The target is the PD(D/E)XK endonuclease domain-containing protein.

Target sequence: MSSSRGPVSSKRAGEDAEAAVLEAVDGLAYVPDDETEHVDARVESLVEPSSTLPFVGICLLESETPVEIKSSIPRLASGQRGRFYLRREQHELLRDGGGSYLFAVYEPRPGREPVAMKIVPATIVDGAVTSWRSGGTDRPACAQVSWSRIFDPSEVEP

Starting binder, a minibinder: MRYHLHIFLLNGKLTISGIEVDPEDGSIEYSDHRTIAKDGAEVIVREILEERLKRLPPERRERLERQLDLFFAR

The predicted pose of the binder on its target:
């Protein structure tokens, strides 16, 4: 669980993949949690492919683009492929704001190396979501999206 | 206009998405949004990027062009 929502400057986010992405990707800046900003990061300067990270694709993101970071592992204990957890309201705000997701698949252990990373416009992710599931009256709608809906298997699996 | 471009494989095909956002009112315009076979896409991608490449500092432009070369060589 990524439980850390505090400012990066005041509290280490632990060994969360989100914090690792924020440290590794030049041009992304952490956005403190508040009601008017429902994203993990925003582009401070141009974001483009890094030669040292396993990006699978090319992006060119100009400043102020909102970015949401989602992570998954390659395989669950069940043997099924890992999934990204999306919240509907957050997704809709990101989509309507011209934002993007940064999806990362990380090996859980040892070393926690990134396997594949891809930046995808939220508008395209609409097509990868088959349904939003209500968690009840007081629970926000969410979706679980297999990483295979975002990455081709050859980009993640040997 | 704030612009962002994405080029990646999705479901075995190349996805190209160019998005422009008006910084004054937040309106969004999509300049290109298509899915095509990777082998046929290079000319289209380079045409889409032409105006953006002109705006970049020479060092950054060269880096992006190398990444495009590598991407299409695979």
């Amino acid at each position: 669980m990524s439980s850390s929502r505090g400012p990066v400057s005041s509290k280490r986010a632990g060994e969360d993949a989100e914090a690792a992405v924020l440290e590794a990707v030049d041009g992304l800046a952490y956005v403190p949690d508040d009601e008017t900003e429902h994203v993990d990061a925003r582009v401070e300067s141009l974001v483009e492919p890094s030669s040292t990270l396993p990006f699978v694709g090319i992006c060119l993101l100009e400043s102020e683009t909102p970015v949401e970071i989602k992570s998954s592992i390659p395989r669950l204990a069940s043997g099924q492929r890992g999934r990204f957890y999306l919240r509907r309201e957050q997704h809709e705000l990101l989509r309507d704001g011209g934002g993007s997701y940064l999806f990362a698949v990380y090996e859980p252990r040892p070393g926690r190396e990134p396997v594949a990373m891809k930046i995808v416009p939220a508008t395209i992710v609409d097509g990868a979501v088959t349904s939003w599931r209500s968690g009840g009256t007081d629970r926000p709608a969410c979706a679980q999206v297999s990483w295979s809906r975002i990455f081709d298997p050859s980009e993640v699996e040997p | 206009m704030r612009y962002h471009l994405h080029i990646f494989l999705l479901n075995g095909k190349l996805t190209i998405s160019g998005i422009e956002v008006d910084p004054e009112d937040g309106s969004i315009e999509y300049s290109d949004h298509r899915t095509i076979a990777k082998d046929g896409a290079e000319v289209i991608v380079r045409e889409i990027l032409e105006e953006r490449l002109k705006r970049l500092p020479p060092e950054r432009r060269e880096r992006l062009e190398r990444q495009l070369d590598l991407f299409f060589a695979r």

Every structure here is a model, and every effect on binding is judged by computation from the modelled interface; nothing has been measured.

## L5F

Q: Binder L5 sits in strand 1, where its backbone pairs with the backbone of target L60 through a hydrogen bond. Were the binder to carry L5F, how would it fare against the target relative to the parent, here the starting design?

A: Likely on par with the parent, by prediction, so the parent stays as it is. F5 keeps the backbone hydrogen bond with target L60, and binder H6 now also packs against target C59. The larger aromatic side chain gains no steady contact of its own, which may be why so little changes.

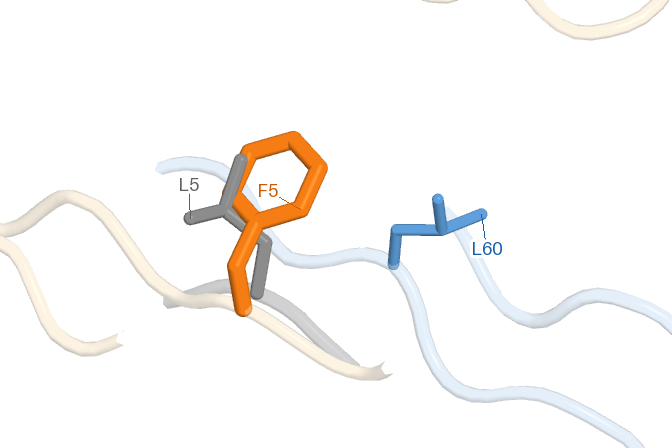
Close-up of L5F, with the old side chain in gray, the new one in orange and target L60 in blue. Only one of the repeated predictions is pictured each time, with dashes for its possible hydrogen bonds; the discussion ignores those that don't recur across predictions.

## H4N

Q: Binder H4, also in strand 1, packs against target L61, T65 and G98, and its side chain hydrogen-bonds to the backbone of G98. Thinking about H4N for the binder. Worth it?

A: Probably, yes: a gain in binding is predicted, and H4N joins the parent. N4 still packs on target L61 and T65, but its side chain now hydrogen-bonds to the backbone of E62 and to T65. Binder H33 gains a hydrogen bond to target T123, while Y3 loses its backbone bond to E62 and R60 its packing on L46. A likely reason is that the small polar amide suits this partly polar spot.

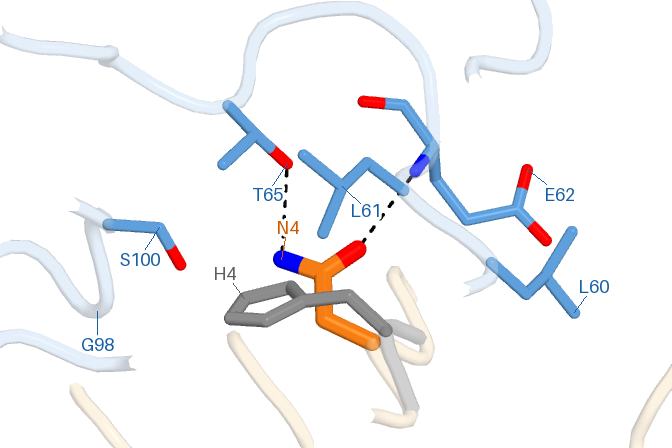
Close-up of H4N beside target residues L61, E62, T65 and G98.

## H6Y/N11A

Q: Binder H6 in strand 1 packs on target L61, I119, V120 and P121 and hydrogen-bonds to S100. N11, in the loop that follows, makes a backbone hydrogen bond to target D152. Is H6Y/N11A expected to increase the affinity of the binder for the target?

A: Yes, an increase is predicted, and both changes are carried forward. Y6 keeps all of H6's contacts and adds packing on target S100; A11 keeps the backbone bond to D152. Elsewhere, binder R2 hydrogen-bonds to the backbone of target G97 and L9 packs on E155, while N4 no longer packs on T65. The larger aromatic ring may suit the greasy surface around position 6, but the two changes come together, so neither can claim the gain.

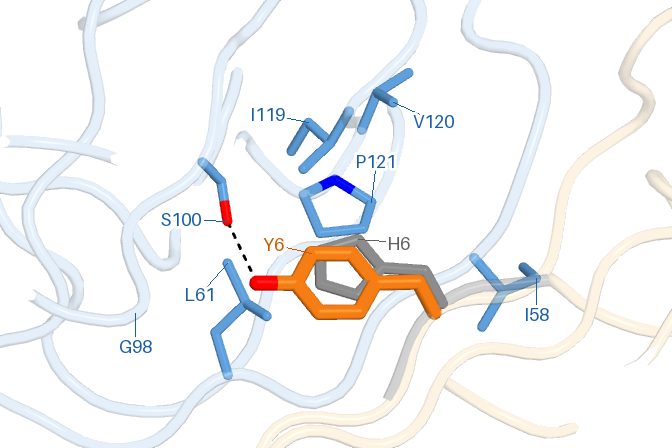
Close-up of H6Y beside target residues L61, S100, I119, V120 and P121.

## L10V

Q: Binder L10 lies at the end of strand 1 and packs on target I150. Is the L10V mutant a weaker or stronger partner for the target?

A: Weaker, it appears, and by a large predicted margin, so the parent keeps L10. V10 only grazes target K118, I150 and D152. Two neighbors also lose contacts: F8 its packing on target P121, and L9 its packing on E155. V is greasy like L but shorter, so it probably fills the space against I150 less well.

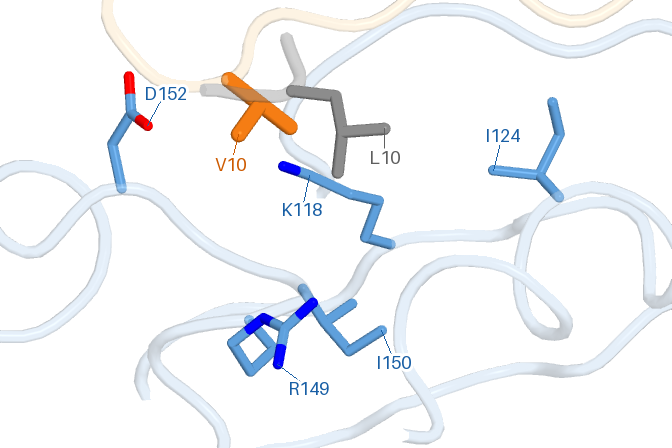
Close-up of L10V near target residues K118, I150 and D152.

## I36V

Q: Binder I36 is in strand 3 and has no steady contact with the target. Would the I36V mutant bind the target less well than the parent?

A: No, about as well, according to the prediction, and the parent is unchanged. V36 has no steady target contact either. Some contacts shift elsewhere: R2 hydrogen-bonds to target T65, I28 packs on D96 and Y30 on T123, while I7 lets go of I58. Swapping one greasy side chain for a slightly smaller one, away from the target, plausibly matters little.

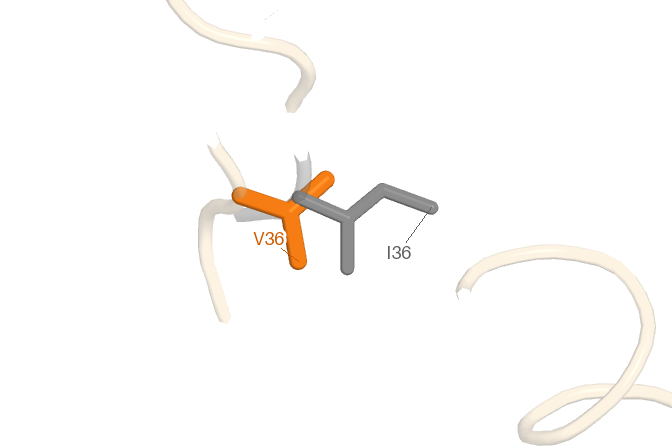
Close-up of I36V, where no target residue is close enough to be drawn.

## L10Q

Q: Back to binder L10, which packs on target I150. I'm planning to introduce L10Q. What happens to binding?

A: Binding decreases, and the predicted loss is large; the parent keeps L10. The model doesn't place this mutant reliably against the target, so no new contacts can be read for Q10. Q is about as long as L but polar, so length alone seems not to be enough here: the position probably needs a greasy side chain too.

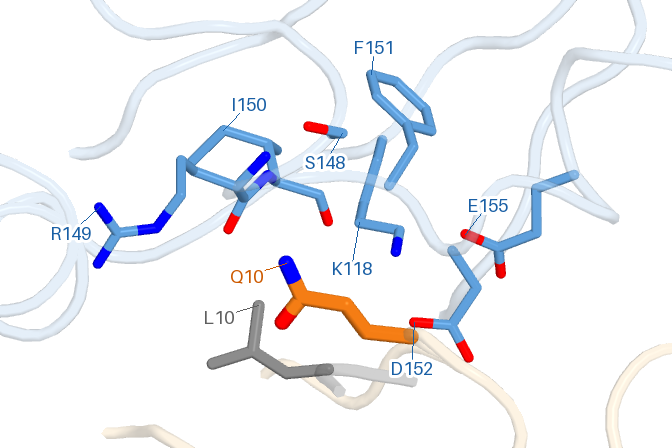
Close-up of L10Q laid onto the earlier design's pose, near target residues K118, I150 and D152.

## H33K/L56A

Q: Binder H33 in strand 3 packs on target I124. L56, in a loop, makes only slight contact with target L60. Were the binder to carry H33K/L56A, how would it fare against the target relative to the parent?

A: Likely worse than the parent, by prediction, so neither change is kept. K33 and A56 both lack steady target contacts. Binder Y30 gains packing on target T123, but I28 loses its packing on G98. A charged K may be a poor match for greasy I124, though the pair of changes can't be separated here.

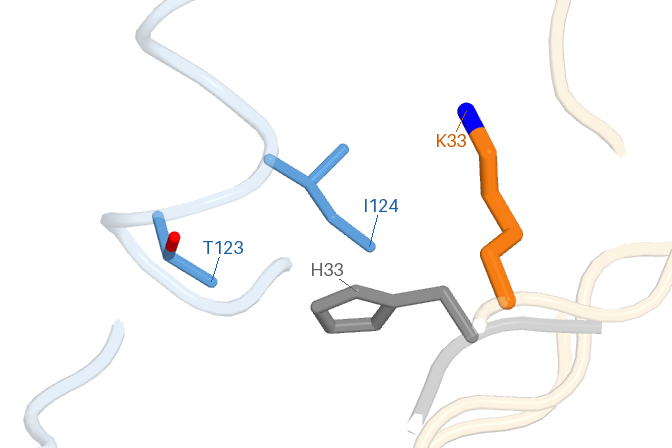
Close-up of H33K beside target residues T123 and I124.

## Y6D/R63S

Q: Binder Y6 packs on target L61, S100, I119, V120 and P121 and hydrogen-bonds to S100. R63, in helix 2, forms a salt bridge with target E48. Thinking about Y6D/R63S for the binder. Worth it?

A: Probably not; binding is predicted to fall, and the parent stands. D6 packs only on target P121, and S63 has no steady contact. Binder R60 does take up a salt bridge with E48. A short, charged side chain is likely a poor stand-in for an aromatic ring on this greasy patch, but the loss of R63 may contribute as well.

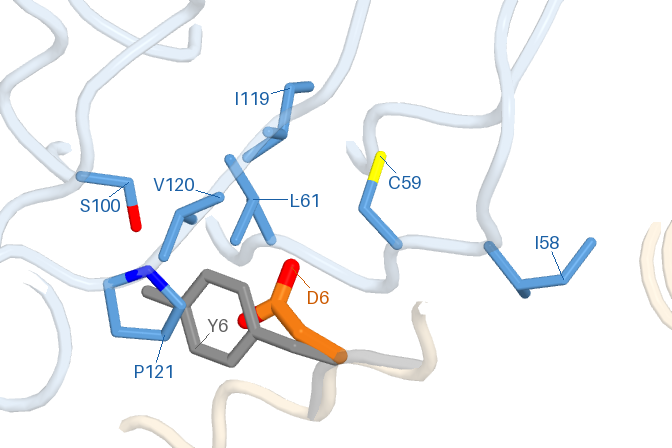
Close-up of Y6D beside target residues L61, S100, I119, V120 and P121.

## Y6E

Q: The same Y6, with its packing on target L61, S100, I119, V120 and P121 and its hydrogen bond to S100, now changes alone. Is Y6E expected to increase the affinity of the binder for the target?

A: No; a decrease is predicted, and the parent keeps Y6. E6 holds the hydrogen bond to target S100 and packs on C59, L61, I119 and P121, but not on V120. N4 regains packing on target T65, while L9 loses E155. Since many contacts survive, the likelier problem is a negative charge set among mostly greasy residues.

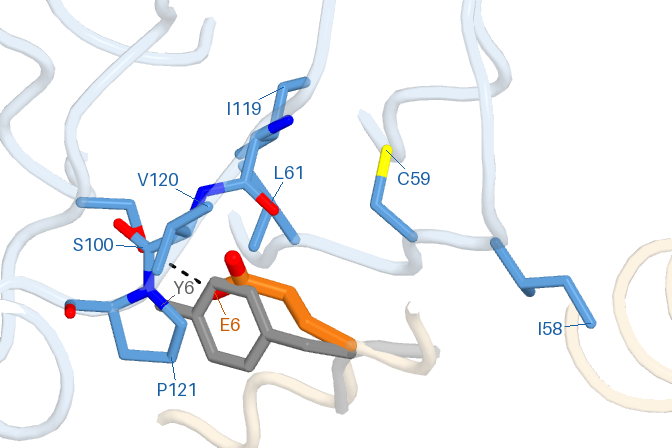
Close-up of Y6E beside target residues C59, L61, S100, I119 and P121.

## F71G

Q: Binder F71, near the end of helix 2, packs on target G57. Is the F71G mutant a weaker or stronger partner for the target?

A: Weaker, it appears, with a large predicted drop, so the parent keeps F71. G71 has no steady target contact. Losses also appear in the strands: I7 leaves target I58, I28 leaves G98 and H33 leaves I124. G has no side chain to replace the big aromatic one, and its absence may unsettle more of the interface than its single contact suggests.

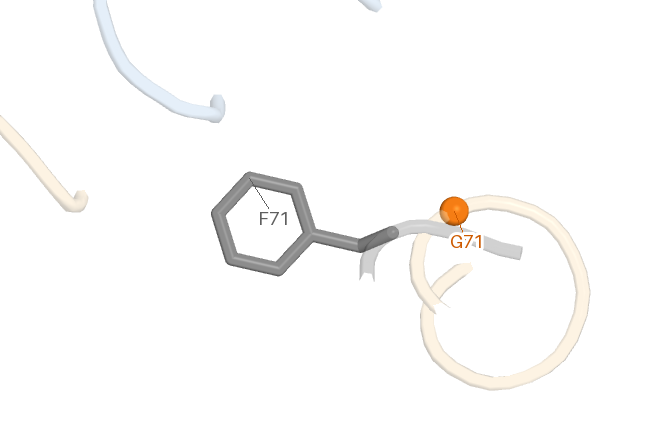
Close-up of F71G with the old binder laid onto the new pose, where no target residue is close enough to be drawn.

## I19Q

Q: Binder I19 in strand 2 packs on target P121. Would the I19Q mutant bind the target less well than the parent?

A: No, it would bind better, according to the prediction, and I19Q joins the parent. Q19 gives up the packing on target P121 and hydrogen-bonds to T123 instead. V21 now packs on target G98, and R60 packs on E48 and forms a salt bridge with it, while I7 loses I58. A polar side chain can bond with T123 where I cannot, which may explain part of the gain.

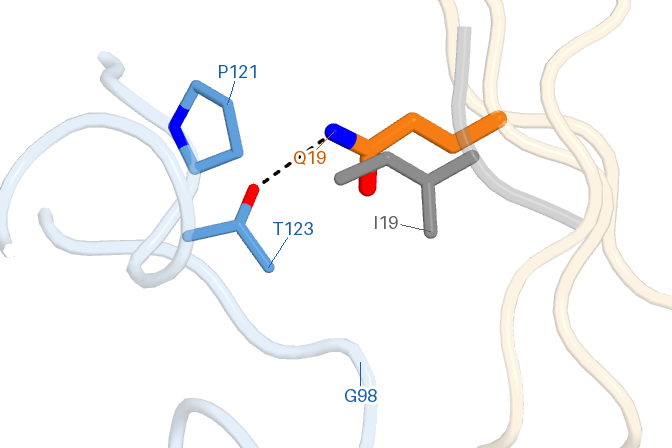
Close-up of I19Q beside target residues P121 and T123.

## L5V

Q: Binder L5 still shares its backbone hydrogen bond with target L60. I'm planning to introduce L5V. What happens to binding?

A: Binding decreases, by prediction, and the parent keeps L5. Yet V5 keeps the backbone bond with target L60, I7 regains packing on I58, and A11 makes a backbone hydrogen bond to D152. These contacts don't explain the drop.

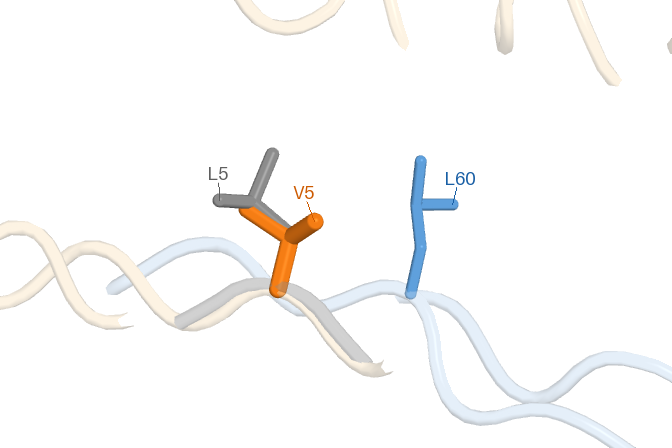
Close-up of L5V beside target L60.

## Y3F

Q: Binder Y3 in strand 1 makes a backbone hydrogen bond to target E62. Were the binder to carry Y3F, how would it fare against the target relative to the parent?

A: Likely far worse than the parent, by prediction, so Y3 stays. F3 keeps the backbone bond to target E62, and I7 and A11 gain contacts with I58 and D152. The one loss is binder L64's packing on target P49. The change removes only a hydroxyl group, and the contacts don't account for so large a fall.

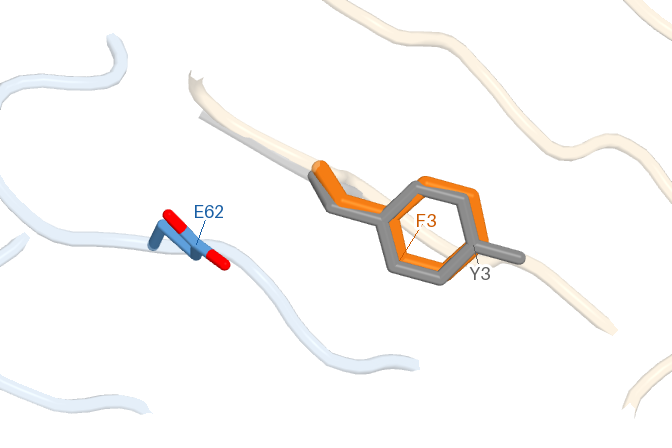
Close-up of Y3F beside target E62.

## L9R/E59R

Q: Binder L9 in strand 1 makes a backbone hydrogen bond to target K118 and packs on D152. E59, in helix 2, has no steady target contact. Thinking about L9R/E59R for the binder. Worth it?

A: Probably not; binding is predicted to fall, and the parent is unchanged. R9 keeps the backbone bond to target K118 but loses its packing on D152, and R59 touches nothing steadily. F71 gains packing on target I58, while R2 loses T65. The lost packing at position 9 may matter, but the two changes can't be told apart.

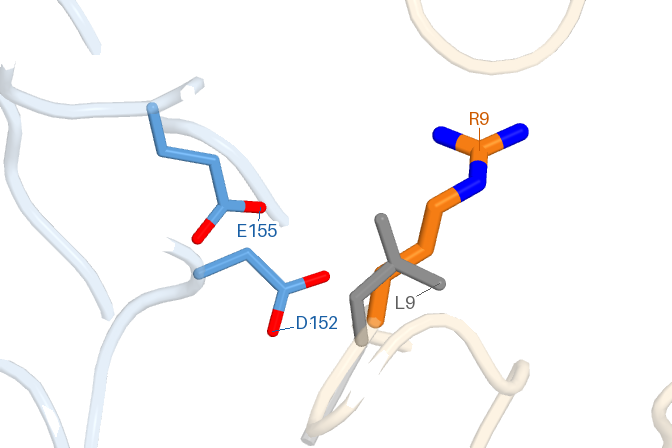
Close-up of L9R beside target residues D152 and E155.

## L5V/A11E

Q: Binder L5 shares its backbone bond with target L60, and A11 in the loop makes only slight contact with D152. Is L5V/A11E expected to increase the affinity of the binder for the target?

A: No; a decrease is predicted, and the parent keeps both residues. V5 retains the backbone bond, and E11 forms a salt bridge with target R149, as opposite charges can. R2 loses its packing on T65. L5V alone is also predicted to weaken binding, so the new salt bridge evidently doesn't make up for it; what A11E does by itself stays unknown.

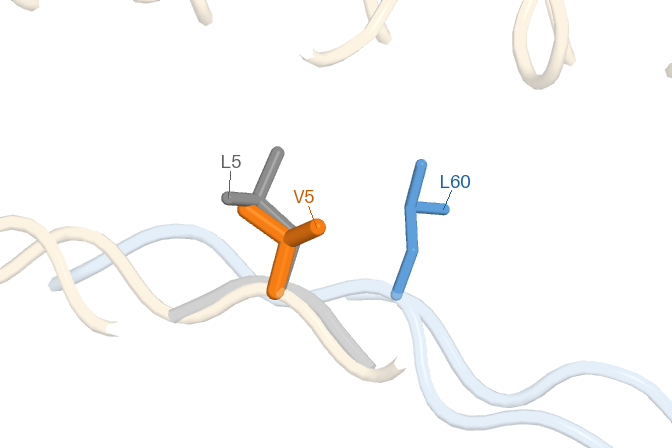
Close-up of L5V, from the mutant that also carries A11E, beside target L60.

## H33E

Q: Binder H33 packs on target I124. Is the H33E mutant a weaker or stronger partner for the target?

A: Weaker, it appears from the prediction, so H33 stays. E33 still packs on target I124, and G26 gains a backbone hydrogen bond with G98. But R52 loses its packing on target L60, R60 its salt bridge with E48, and L64 its packing on P49. A charged side chain against greasy I124 is a plausible cause.

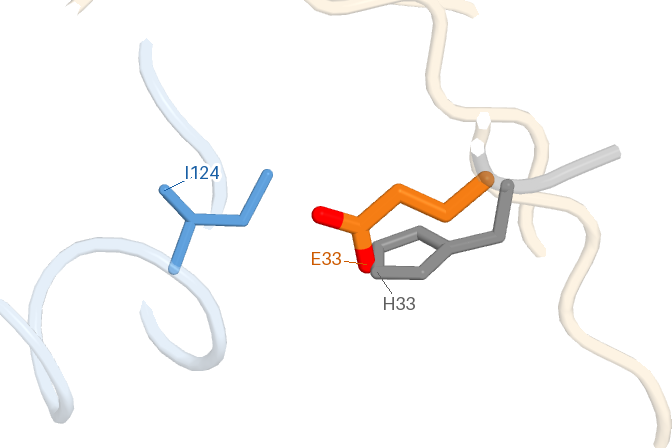
Close-up of H33E beside target I124.

## R60F

Q: Binder R60 in helix 2 packs on target L46 and E48, forms a salt bridge with E48, and hydrogen-bonds through its side chain to the backbone of L46. Would the R60F mutant bind the target less well than the parent?

A: Yes, less well, by prediction, and the parent keeps R60. F60 packs on target L46 only. A11 gains its backbone bond to D152 and F71 packs on I58, while L64 loses P49. F has neither the charge nor the hydrogen-bonding groups to hold E48, which likely hurts.

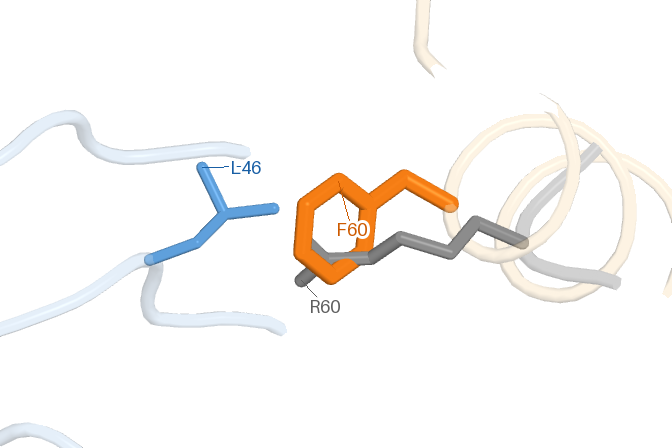
Close-up of R60F with the old binder laid onto the new pose, beside target L46.

## R60S

Q: R60 has the same contacts with target L46 and E48 as before. I'm planning to introduce R60S. What happens to binding?

A: Binding stays put, by prediction, and the parent is retained. S60 hydrogen-bonds to target E48 but gives up the salt bridge and the contacts with L46. L5 gains packing on target L60, and I7 on I58. A small polar side chain that still reaches E48 may be enough here.

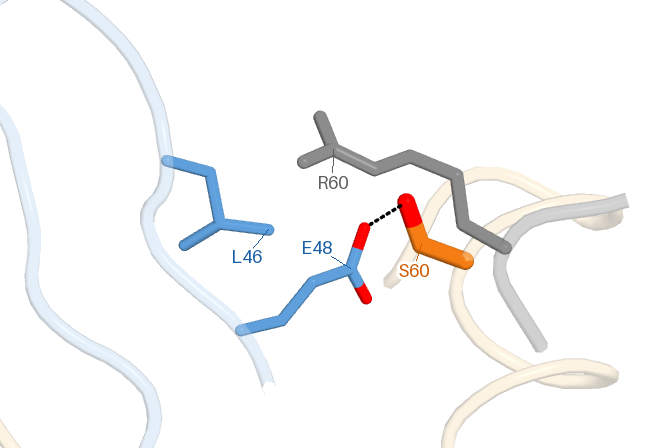
Close-up of R60S beside target residues L46 and E48.

## The overall best

Q: Which design leads after all these comparisons?

A: The parent carrying H4N/H6Y/N11A/I19Q, predicted to bind far better than the starting design.

Final binder: MRYNLYIFLLAGKLTISGQEVDPEDGSIEYSDHRTIAKDGAEVIVREILEERLKRLPPERRERLERQLDLFFAR

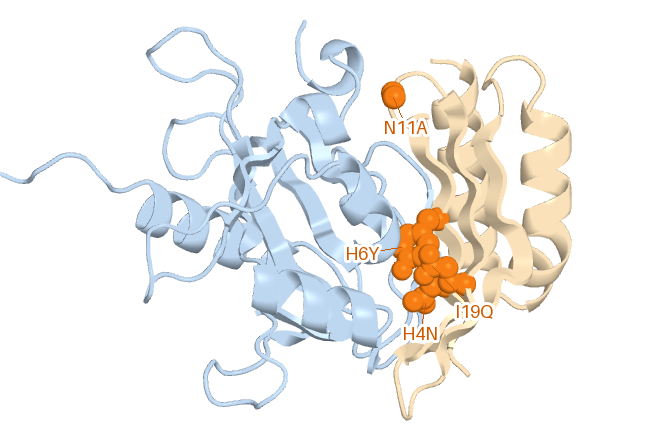
The whole final complex, with the target in pale blue, the binder in pale orange and the side chains that differ from the start as orange spheres.

## What this target wants

Q: What do the predictions favor in a binder for this target?

A: They favor a first strand that pairs with the target's backbone around I58, L60 and E62, with well-chosen side chains along it. Position 3 favors Y over F, for reasons the contacts don't show. Position 4 favors a small polar N near E62 and T65. Position 5 accepts L or F, but V looks worse. Position 6 favors a large aromatic Y over the greasy patch of L61, I119, V120 and P121, though its gain arrives together with N11A. Position 10 needs a side chain both long and greasy, such as L, against I150.

Beyond that strand, Q at position 19 suits T123, H at 33 suits I124 better than E does, and F at 71 anchors the helix near G57. Position 60 favors a polar side chain near E48: R and S fare alike, F worse.

What to avoid is acid at positions 6 and 33, any shortening or added polarity at 10, and the loss of the aromatic ring at 71. K at 33, R at 9 and E at 11 also appear in weaker mutants, but always alongside another change, so the case against them is less certain.